Biochemist: What surface does this antibody Fv cover on bacterial peptide methionine sulfoxide reductase, MsrA? Numbering runs sequentially along each chain.

The target is: MSEIAVFGAGCFWGVEERFRTLSGVNSTEVGYCGGNLPNPSYKEVCTGTTDHAEVVKIDFNPRDITYRELLDIFFRSHNPTTLNRQGPDVGTQYRSVVFYSTEEQKVIAEEVLKEQQESGRFDLPIVTQIVELNNYFAAEEYHQKYLYKKGVTSCGL

The starting antibody is: VH: QVQLVQSGAEVKKPGASVKVSCKGSGYTSIDDVIHWVRQAPGQRLEWIGEILAINGKAKYNQKFKGRVTLTVDISASTAYMELSSLRSEDTAVYYCARSPLFSALGHAFDIWGQGTLVTVSS VL: DVVMTQSPLSLPVTPGEPASISCRSSQSTDSEDELIFINWYLQKPGQSPQLLIYGGSNRFSGVPDRFSGSGSGTDFTLKISRVEAEDVGVYYCMQASLDSYTFGQGTKVEIK

Folding the sequences together gives this model.
Amino acid sequence: MSEIAVFGAGCFWGVEERFRTLSGVNSTEVGYCGGNLPNPSYKEVCTGTTDHAEVVKIDFNPRDITYRELLDIFFRSHNPTTLNRQGPDVGTQYRSVVFYSTEEQKVIAEEVLKEQQESGRFDLPIVTQIVELNNYFAAEEYHQKYLYKKGVTSCGL
Amino acid sequence: QVQLVQSGAEVKKPGASVKVSCKGSGYTSIDDVIHWVRQAPGQRLEWIGEILAINGKAKYNQKFKGRVTLTVDISASTAYMELSSLRSEDTAVYYCARSPLFSALGHAFDIWGQGTLVTVSS
Amino acid sequence: DVVMTQSPLSLPVTPGEPASISCRSSQSTDSEDELIFINWYLQKPGQSPQLLIYGGSNRFSGVPDRFSGSGSGTDFTLKISRVEAEDVGVYYCMQASLDSYTFGQGTKVEIK
């Protein structure tokens, strides 16, 4: 049994490693999503002109980990209040975004966003976009599991 | 604000070892890759190796095979480079530099230490 | 082993005029098998190097907009649209990959 979640939360190297090791996640793939250039290269996306976000596509078993639980991790693991940036990485490719594939996913994402906004955890408004999944393209093989390949062999602190 | 501060100049004889320290301030050490780069007088910059602060895993330029050891003490926010079996051609300024592990800047050296002169003479 | 070749090695300039520095890699950055970056650094007299351009064309935070980087494949260029006195020093390109980092010889920019 599998379901797909697609999230952007800054540089996809770290985002992938966050989700890759979770129990209930079957696989991850990093990619580009939501822009207007088909089959983009990393260098093209890094210009900031394609409107693609860097994303992780998460294949998960909803019996073992729920979409809501993945969203909770998503909001805990980055700053969702910075428009078109994540820390030192500035550009539309680094935006906080949820690409939903079903109406149920959209409803859950909107509910979780509201809960996170009301939690008092963030000093600024959440700017995460919740948009329909469109124009997903897998990134180059050398991006896949990048931090694992560099030598990060366990969950980070 | 964010700085790397290196230990002071060293004078060594051939065959000795030197250990240079690199202390960070104003940032978390777990997010860093610490690189070591040297510059002999009048020469280009030369990459020696890197160490991941998160787990202490190091990789080295093969030129220094067996002579260099990189370590990190996360609690002290300090990285170390030890170079053994020193030769006169190891006379250089040694820099530490960092790149952020979880960023698109992950291969760029955005912060550099002030440099440590190591002089190897008989 | 990657070899990075800069041209020219010495570049005397008149303040207010443009300057251009070339960097050629012995291996193409258009590799299908690995991610390869070109970064540019300035080492001012008596100072540590400082990052100017990363990833071929991205200006680092705080770097003036008179600096720009371009290029692809094996050939990369750093341009200074209008040289200022504080721009003197040695400019280095660097090729970076997952576990390998190689600098060019440096280009010494000085006011004539």
């Amino acid at each position: 049994m599998s379901e797909i979640a697609v999230f952007g939360a800054g540089c996809f190297w770290g985002v992938e490693e966050r989700f890759r090791t979770l129990s209930g996640v079957n696989s991850t793939e990093v990619g580009y999503c939501g822009g207007n250039l088909p089959n983009p290269s990393y260098k093209e996306v890094c210009t900031g002109t394609t409107d693609h976000a860097e994303v992780v596509k998460i294949d998960f078993n909803p019996r073992d980990i729920t979409y809501r639980e993945l969203l909770d991790i998503f909001f805990r693991s980055h700053n969702p209040t910075t428009l078109n940036r994540q820390g030192p990485d500035v550009g539309t490719q680094y935006r906080s975004v949820v690409f939903y594939s079903t109406e149920e996913q959209k409803v859950i994402a909107e509910e979780v966003l509201k809960e996170q906004q009301e939690s008092g955890r963030f000093d600024l408004p959440i700017v995460t976009q919740i948009v329909e999944l469109n124009n997903y393209f897998a990134a180059e093989e050398y991006h896949q599991k990048y931090l694992y390949k560099k030598g990060v062999t366990s969950c980070g602190l | 604000q964010v700085q790397l501060v290196q230990s002071g100049a060293e004078v060594k004889k051939p065959g000795a070892s030197v250990k240079v320290s690199c202390k960070g301030s104003g940032y978390t050490s777990i997010d860093d890759v610490i690189h070591w780069v040297r510059q002999a007088p009048g020469q280009r910059l030369e990459w020696i190796g890197e160490i991941l602060a998160i787990n202490g895993k190091a990789k080295y330029n093969q030129k220094f095979k067996g002579r260099v050891t990189l370590t990190v003490d996360i609690s002290a926010s300090t990285a170390y480079m030890e170079l053994s079996s020193l030769r006169s051609e190891d006379t250089a300024v040694y820099y530490c530099a960092r790149s952020p592990l979880f960023s698109a800047l992950g291969h760029a050296f955005d912060i550099w230490g002030q440099g440590t002169l190591v002089t190897v003479s008989s | 082993d990657v070899v990075m070749t800069q041209s020219p090695l010495s570049l005397p300039v008149t303040p207010g005029e443009p300057a251009s520095i070339s960097c050629r890699s012995s291996q193409s950055t258009d590799s299908e098998d690995e991610l390869i970056f070109i970064n540019w650094y300035l080492q001012k007299p008596g100072q540590s190097p400082q990052l100017l351009i990363y990833g071929g064309s991205n200006r680092f935070s705080g770097v003036p907009d008179r600096f720009s980087g371009s290029g692809s494949g094996t050939d990369f260029t750093l341009k200074i649209s209008r040289v200022e006195a504080e721009d003197v020093g040695v400019y280095y390109c660097m090729q970076a990959s997952l576990d390998s980092y190689t600098f060019g010889q440096g280009t010494k920019v000085e006011i004539k």

Structural biologist: It covers the target's helix from Tyr142 to Lys150 and the loop that follows, along with patches around Trp13, Tyr42 and Asp89. All the structures and binding effects discussed here come from computational prediction, with no laboratory measurement behind them.

Biochemist: What does light-chain Asp33 to Val do to binding?

Structural biologist: Nothing notable; predicted binding holds steady. In CDR-L1, both Asp and Val only graze target Tyr142, which suggests that the charge here contributes little. The starting design remains the current lead.

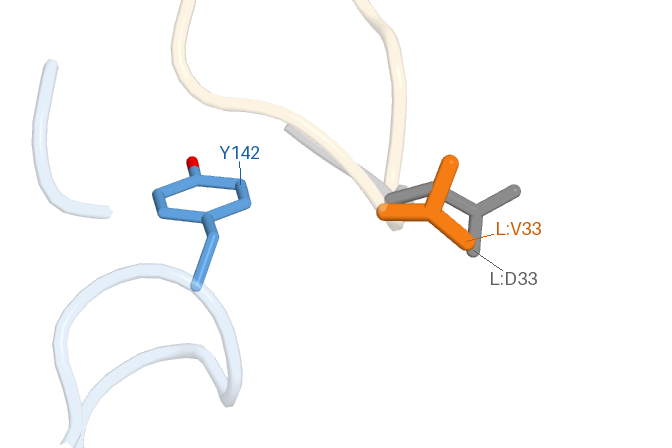
Light-chain Asp33 to Val beside target Tyr142, with the old side chain gray, the new one orange and the target residue blue. Dashes in these pictures mark polar contacts in a single prediction; only those that persist from model to model count as bonds in the text.

Biochemist: What is the net effect of heavy-chain Asn55 to Tyr?

Structural biologist: A net loss in predicted binding, so Asn stays. This CDR-H2 Asn hydrogen-bonds to the backbone of target Gly151. Tyr bonds to the backbone of target Thr153 instead and lies against Val152, Thr153 and Gly156. Losses elsewhere include heavy-chain His107's hydrogen bond to target Tyr146 and light-chain Asp30's salt bridge with target Lys43. Making room for the ring may shift the wider interface.

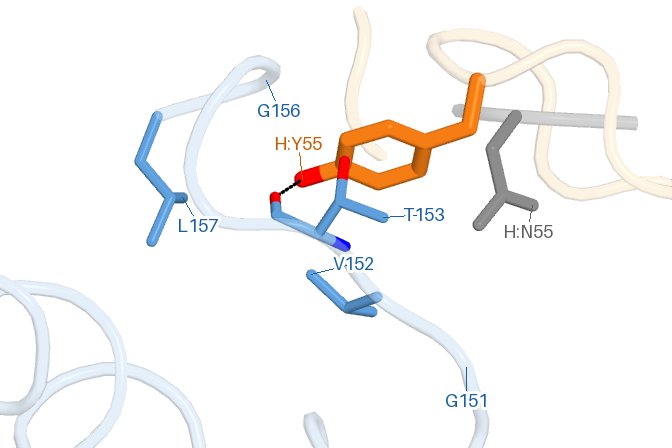
Heavy-chain Asn55 to Tyr, with target Gly151, Val152, Thr153 and Gly156.

Biochemist: True or false: heavy-chain Asp32 to Ser would favor binding.

Structural biologist: True, in the prediction, and this variant becomes the current lead. Neither side chain holds a steady contact with the target from this CDR-H1 position. Elsewhere, light-chain Phe37 trades target Trp13 for Tyr142, light-chain Leu35 also leaves Trp13, and heavy-chain Leu101 leaves target Lys150. These shifts do not readily explain the gain.

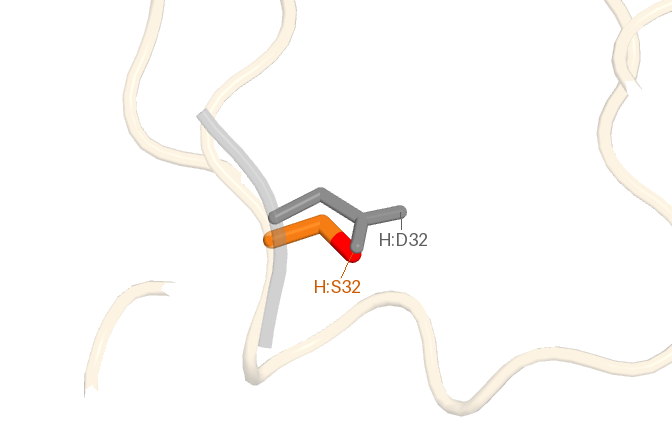
Heavy-chain Asp32 to Ser, with no target residue near enough to show.

Biochemist: After light-chain Asn58 to Met, does binding go down?

Structural biologist: No, it is predicted to stay level, and Asn is kept. In CDR-L2, Asn only brushes target Cys46, whereas the longer Met rests against it. Target Lys43 gains a hydrogen bond to the backbone of light-chain Gly71 but loses its salt bridge with light-chain Asp30, so the effects may cancel.

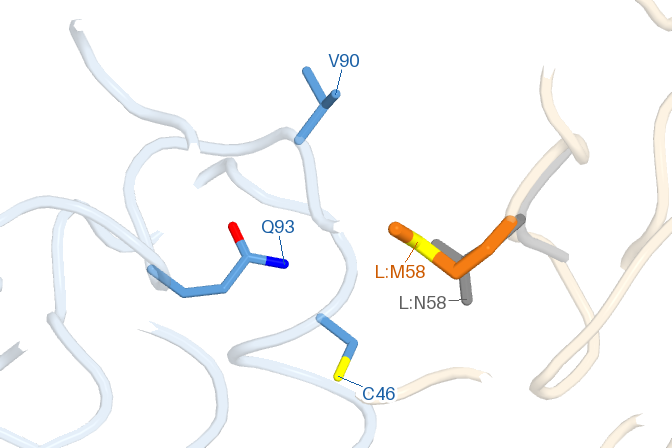
Light-chain Asn58 to Met, with target Cys46, Val90 and Gln93.

Biochemist: Give me the expected outcome of light-chain Tyr101 to Gln.

Structural biologist: Likely comparable to the current lead, which stands. This CDR-L3 Tyr hydrogen-bonds to target Lys150, while Gln finds no stable partner. Light-chain Leu98 also loses its backbone bond to that lysine. Heavy-chain Leu101 regains contact with it, however, which may compensate.

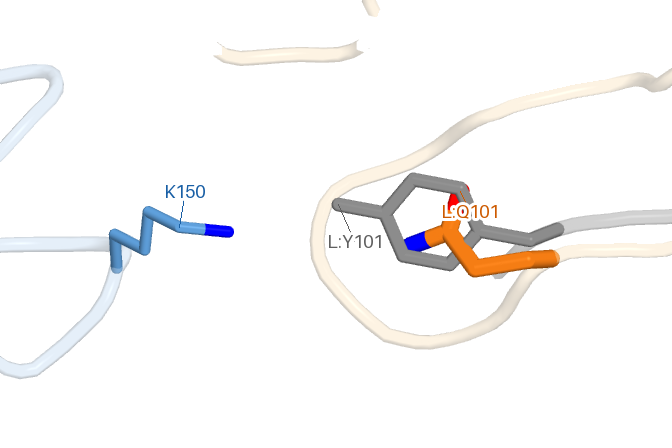
Light-chain Tyr101 to Gln, with target Lys150.

Biochemist: What does heavy-chain Leu101 to Ile do?

Structural biologist: Computed binding holds steady, so Leu stays. Both isomers sit against target Leu147 and Val152 from CDR-H3, and this hydrophobic patch seems to accept either shape. Added contacts, from heavy-chain Phe102 to target Gly14 and light-chain Phe37 to target Trp13, bring no evident benefit.

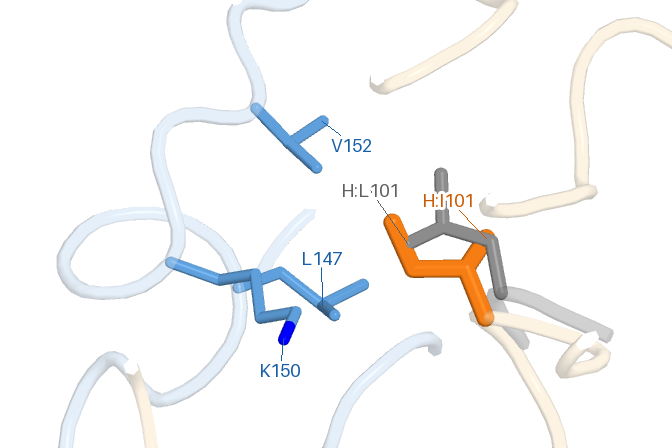
Heavy-chain Leu101 to Ile, with target Leu147, Lys150 and Val152.

Biochemist: What is the net effect of changing light-chain Leu35 to Val?

Structural biologist: No net effect is predicted, and the change is set aside. This CDR-L1 Leu touches target Tyr142 and His143, while the shorter Val reaches only Tyr142. Nearby, light-chain Phe37 picks up target Trp13, perhaps making up the difference.

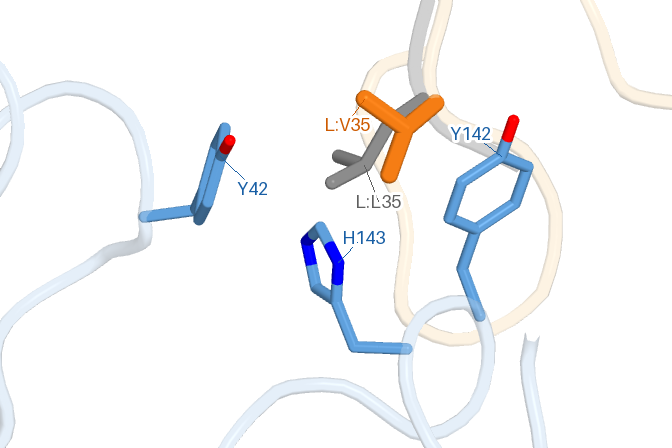
Light-chain Leu35 to Val, with target Tyr42, Tyr142 and His143.

Biochemist: True or false: light-chain Phe37 to Val would favor binding.

Structural biologist: True, as modelled, and it joins heavy-chain Ser32 in the current lead. The CDR-L1 Phe leans on target Tyr42 and Tyr142, whereas Val has no lasting target contact. Yet light-chain Leu35 now meets target Trp13 in place of His143, and heavy-chain Leu101 and Phe102 reach target Lys150 and Gly14, respectively. Light-chain Tyr101 does lose its bond to target Lys150. Removing the ring may let other residues settle better.

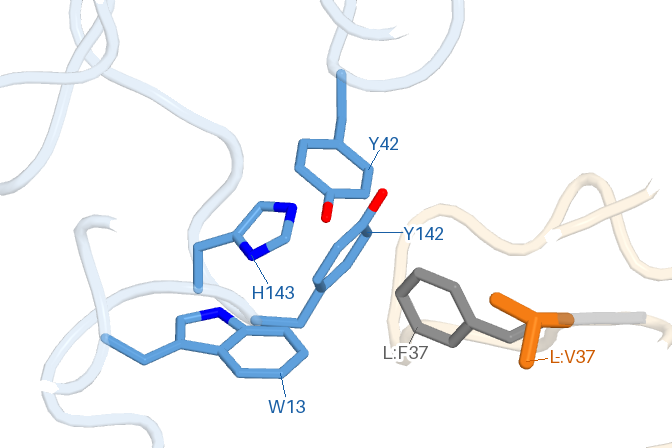
Light-chain Phe37 to Val, with target Trp13, Tyr42, Tyr142 and His143.

Biochemist: After light-chain Leu98 to Tyr, does binding go down?

Structural biologist: Yes, predicted binding falls sharply, so Leu stays. From CDR-L3, Leu nestles against target Tyr146, Lys149 and Lys150, and its backbone hydrogen-bonds to Lys150. Tyr keeps target Tyr146 and bonds to the backbone of Tyr142, but gives up both lysines. Heavy-chain Lys59, Phe102 and His107 lose contacts too. The longer, rigid side chain probably fits poorly against this helix.

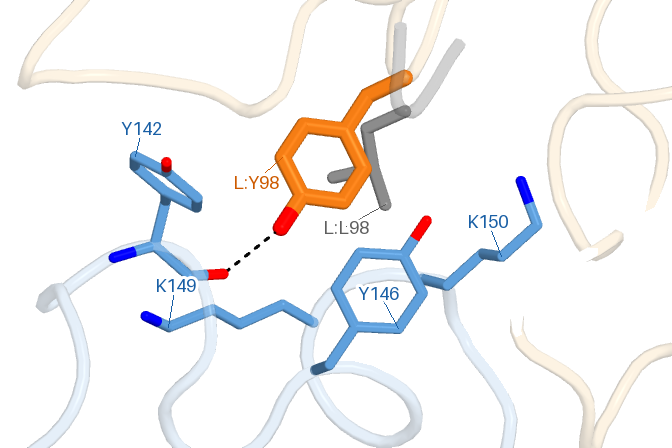
Light-chain Leu98 to Tyr, with target Tyr142, Tyr146, Lys149 and Lys150.

Biochemist: What outcome is expected for light-chain Glu34 to Asn?

Structural biologist: Binding is likely impaired relative to the current lead, so Glu is retained. Both side chains merely skim target Tyr142 from CDR-L1, and the contacts leave the loss unexplained. The negative charge might matter at longer range.

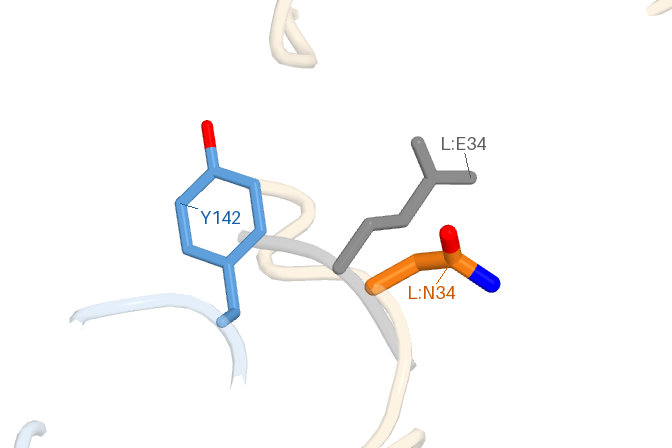
Light-chain Glu34 to Asn, with target Tyr142.

Biochemist: What does heavy-chain Ile54 to Met do to binding?

Structural biologist: Nothing notable in the prediction, and Ile remains. This CDR-H2 Ile lies against Gly156 and Leu157 at the target's C-terminus, while Met contacts target Val152. One nonpolar contact appears to substitute for another.

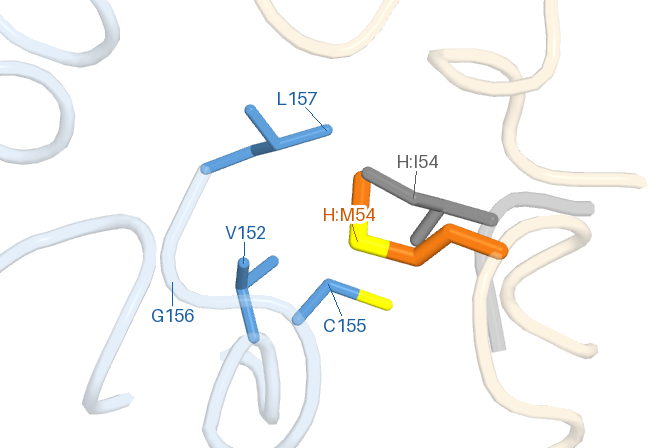
Heavy-chain Ile54 to Met, with target Val152, Cys155, Gly156 and Leu157.

Biochemist: What is the net effect of heavy-chain Ala104 to Leu?

Structural biologist: A large net loss in computed binding, so Ala stays. In CDR-H3, Ala sits against target Tyr94 while its backbone hydrogen-bonds to target Asp89. Leu loses both and meets target Tyr42 instead, and heavy-chain His107 no longer packs against target Tyr146. A small side chain is probably what lets the backbone approach closely enough to bond.

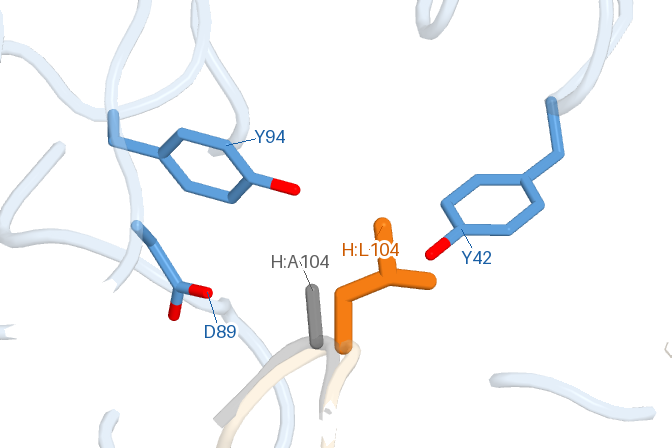
Heavy-chain Ala104 to Leu, with target Tyr42, Asp89 and Tyr94.

Biochemist: True or false: light-chain Asp33 to Arg would favor binding.

Structural biologist: False; predicted binding is unaffected, and the current lead stands. Like Asp and Val, Arg makes only glancing contact with target Tyr142. Negative, neutral and positive side chains all fare alike, suggesting a permissive spot on the rim.

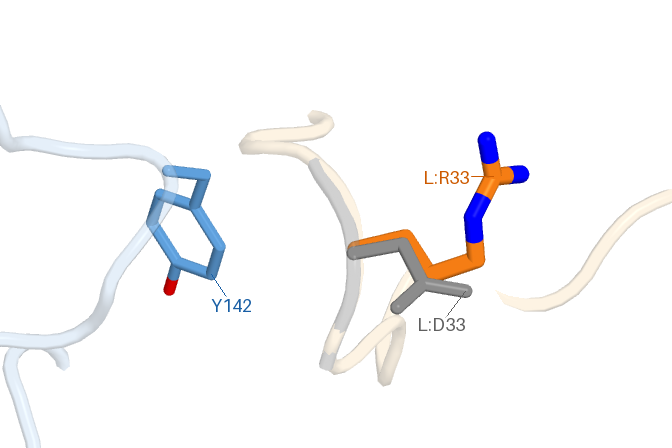
Light-chain Asp33 to Arg, with target Tyr142.

Biochemist: After heavy-chain Leu105 to Arg, does binding go down?

Structural biologist: No, modelled binding stays level, and Leu is kept. Both residues rest on target Pro88 from CDR-H3, so the hydrocarbon stem of Arg may stand in for Leu. Heavy-chain Phe102 loses touch with target Gly14 at no apparent cost.

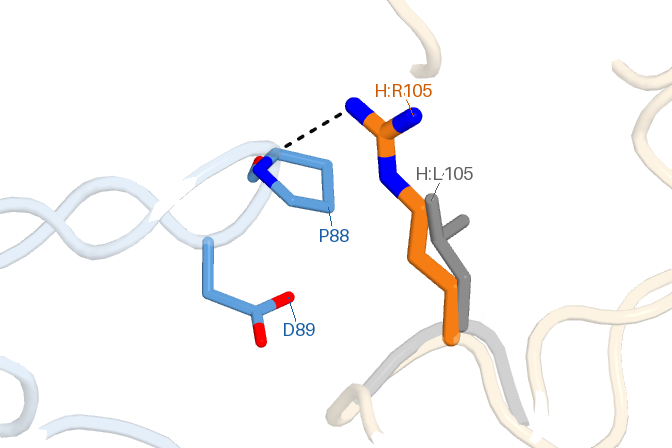
Heavy-chain Leu105 to Arg, with target Pro88 and Asp89.

Biochemist: Give me the expected outcome of heavy-chain Lys59 to Trp.

Structural biologist: Binding is expected to be severely impaired, so Lys stays. This CDR-H2 Lys donates a hydrogen bond to the backbone of target Lys150, whereas Trp simply presses against that residue. Heavy-chain Leu52 and Lys57 both lose target Gly151, and heavy-chain His107 loses its packing with target Tyr146. The bulky indole may pry these neighbors away from the target.

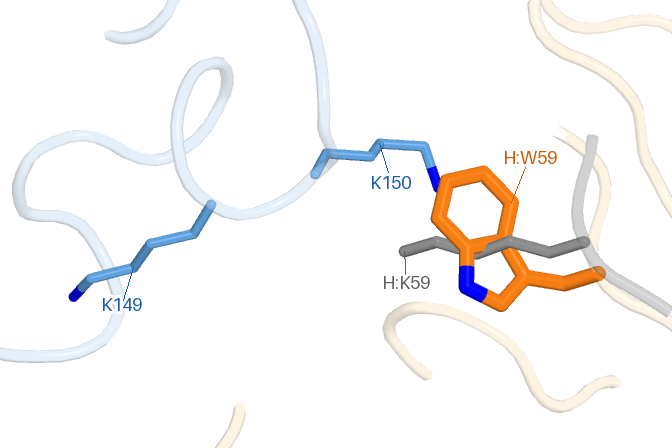
Heavy-chain Lys59 to Trp, with target Lys149 and Lys150.

Biochemist: What does heavy-chain Ile54 to Val do?

Structural biologist: Predicted binding holds steady, and Ile is retained. Ile contacts target Gly156 and Leu157, while Val scarcely reaches Gly156. Light-chain Leu98 loses target Lys149, and heavy-chain Lys59 loses its bond to target Lys150. That bond seems dispensable here, which points to bulk as the likelier trouble with Trp at heavy-chain position 59.

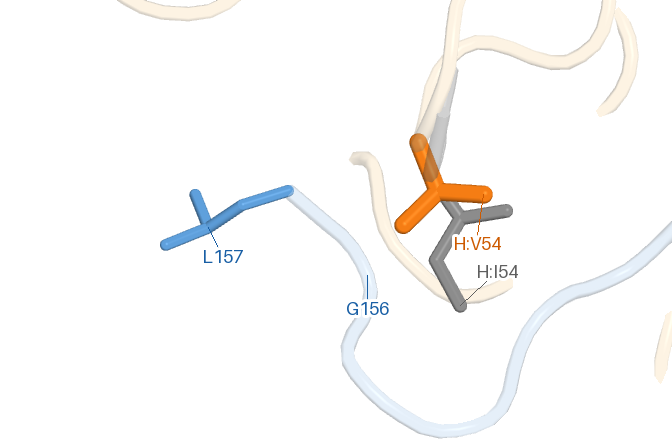
Heavy-chain Ile54 to Val, with target Gly156 and Leu157.

Biochemist: What is the net effect of heavy-chain Gly106 to Leu?

Structural biologist: A net gain in predicted binding, making this variant the current lead. The CDR-H3 Gly hardly reaches target Trp13, but Leu fits against both Trp13 and Tyr146, plausibly filling a hydrophobic gap by their rings. Heavy-chain His107 gives up its own contact with target Trp13. At target Lys150, heavy-chain Leu52 takes over from heavy-chain Leu101, and the hydrogen bond from light-chain Tyr101 returns.

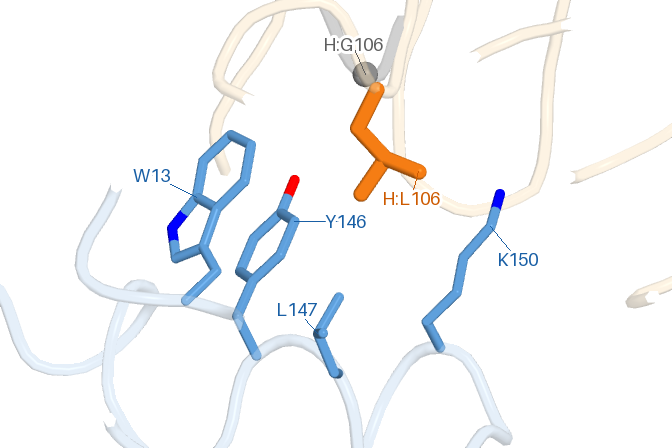
Heavy-chain Gly106 to Leu, with target Trp13, Tyr146, Leu147 and Lys150.

Biochemist: Which design comes out best overall?

Structural biologist: The one combining heavy-chain Asp32 to Ser, light-chain Phe37 to Val and heavy-chain Gly106 to Leu. It is predicted to bind far better than the start, and its interface is modelled with confidence.

Its sequence is: VH: QVQLVQSGAEVKKPGASVKVSCKGSGYTSIDSVIHWVRQAPGQRLEWIGEILAINGKAKYNQKFKGRVTLTVDISASTAYMELSSLRSEDTAVYYCARSPLFSALLHAFDIWGQGTLVTVSS VL: DVVMTQSPLSLPVTPGEPASISCRSSQSTDSEDELIVINWYLQKPGQSPQLLIYGGSNRFSGVPDRFSGSGSGTDFTLKISRVEAEDVGVYYCMQASLDSYTFGQGTKVEIK

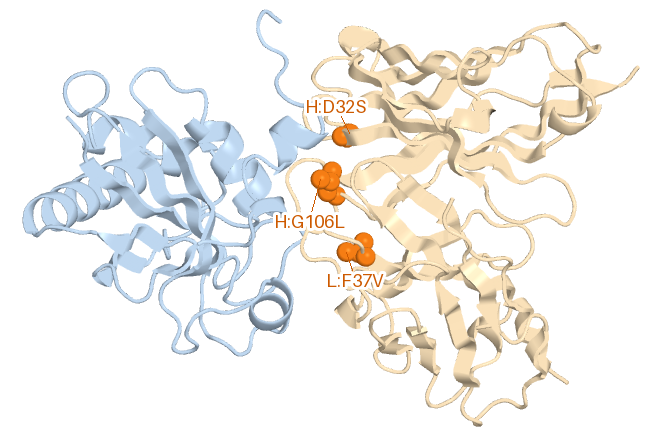
The whole final complex, with the target pale blue, the antibody pale orange and the side chains that differ from the start as orange spheres.

Biochemist: So what does this target want from a binder?

Structural biologist: The predictions favor aliphatic side chains on the target's helical surface: heavy-chain Leu106 against Trp13 and Tyr146, Leu or Ile at heavy-chain 101 against Leu147, and light-chain Leu98 against Tyr146 and Lys150. Polar contacts surround them. Heavy-chain Glu50 forms a salt bridge with target Lys150, heavy-chain Asn55 and Lys59 bond to the target backbone from Lys150 to Val152, and heavy-chain Ser103 and the backbone of heavy-chain Ala104 hold target Asp89.

They also favor Val over Phe at light-chain 37 and, for less clear reasons, Ser over Asp at heavy-chain 32 and Glu over Asn at light-chain 34. Light-chain 33, 35, 58 and 101 and heavy-chain 54 and 105 tolerate the changes tried. What the predictions disfavor most is extra bulk where a residue already fits: aromatic rings at heavy-chain 55 and 59 or light-chain 98, and Leu in place of the small heavy-chain Ala104.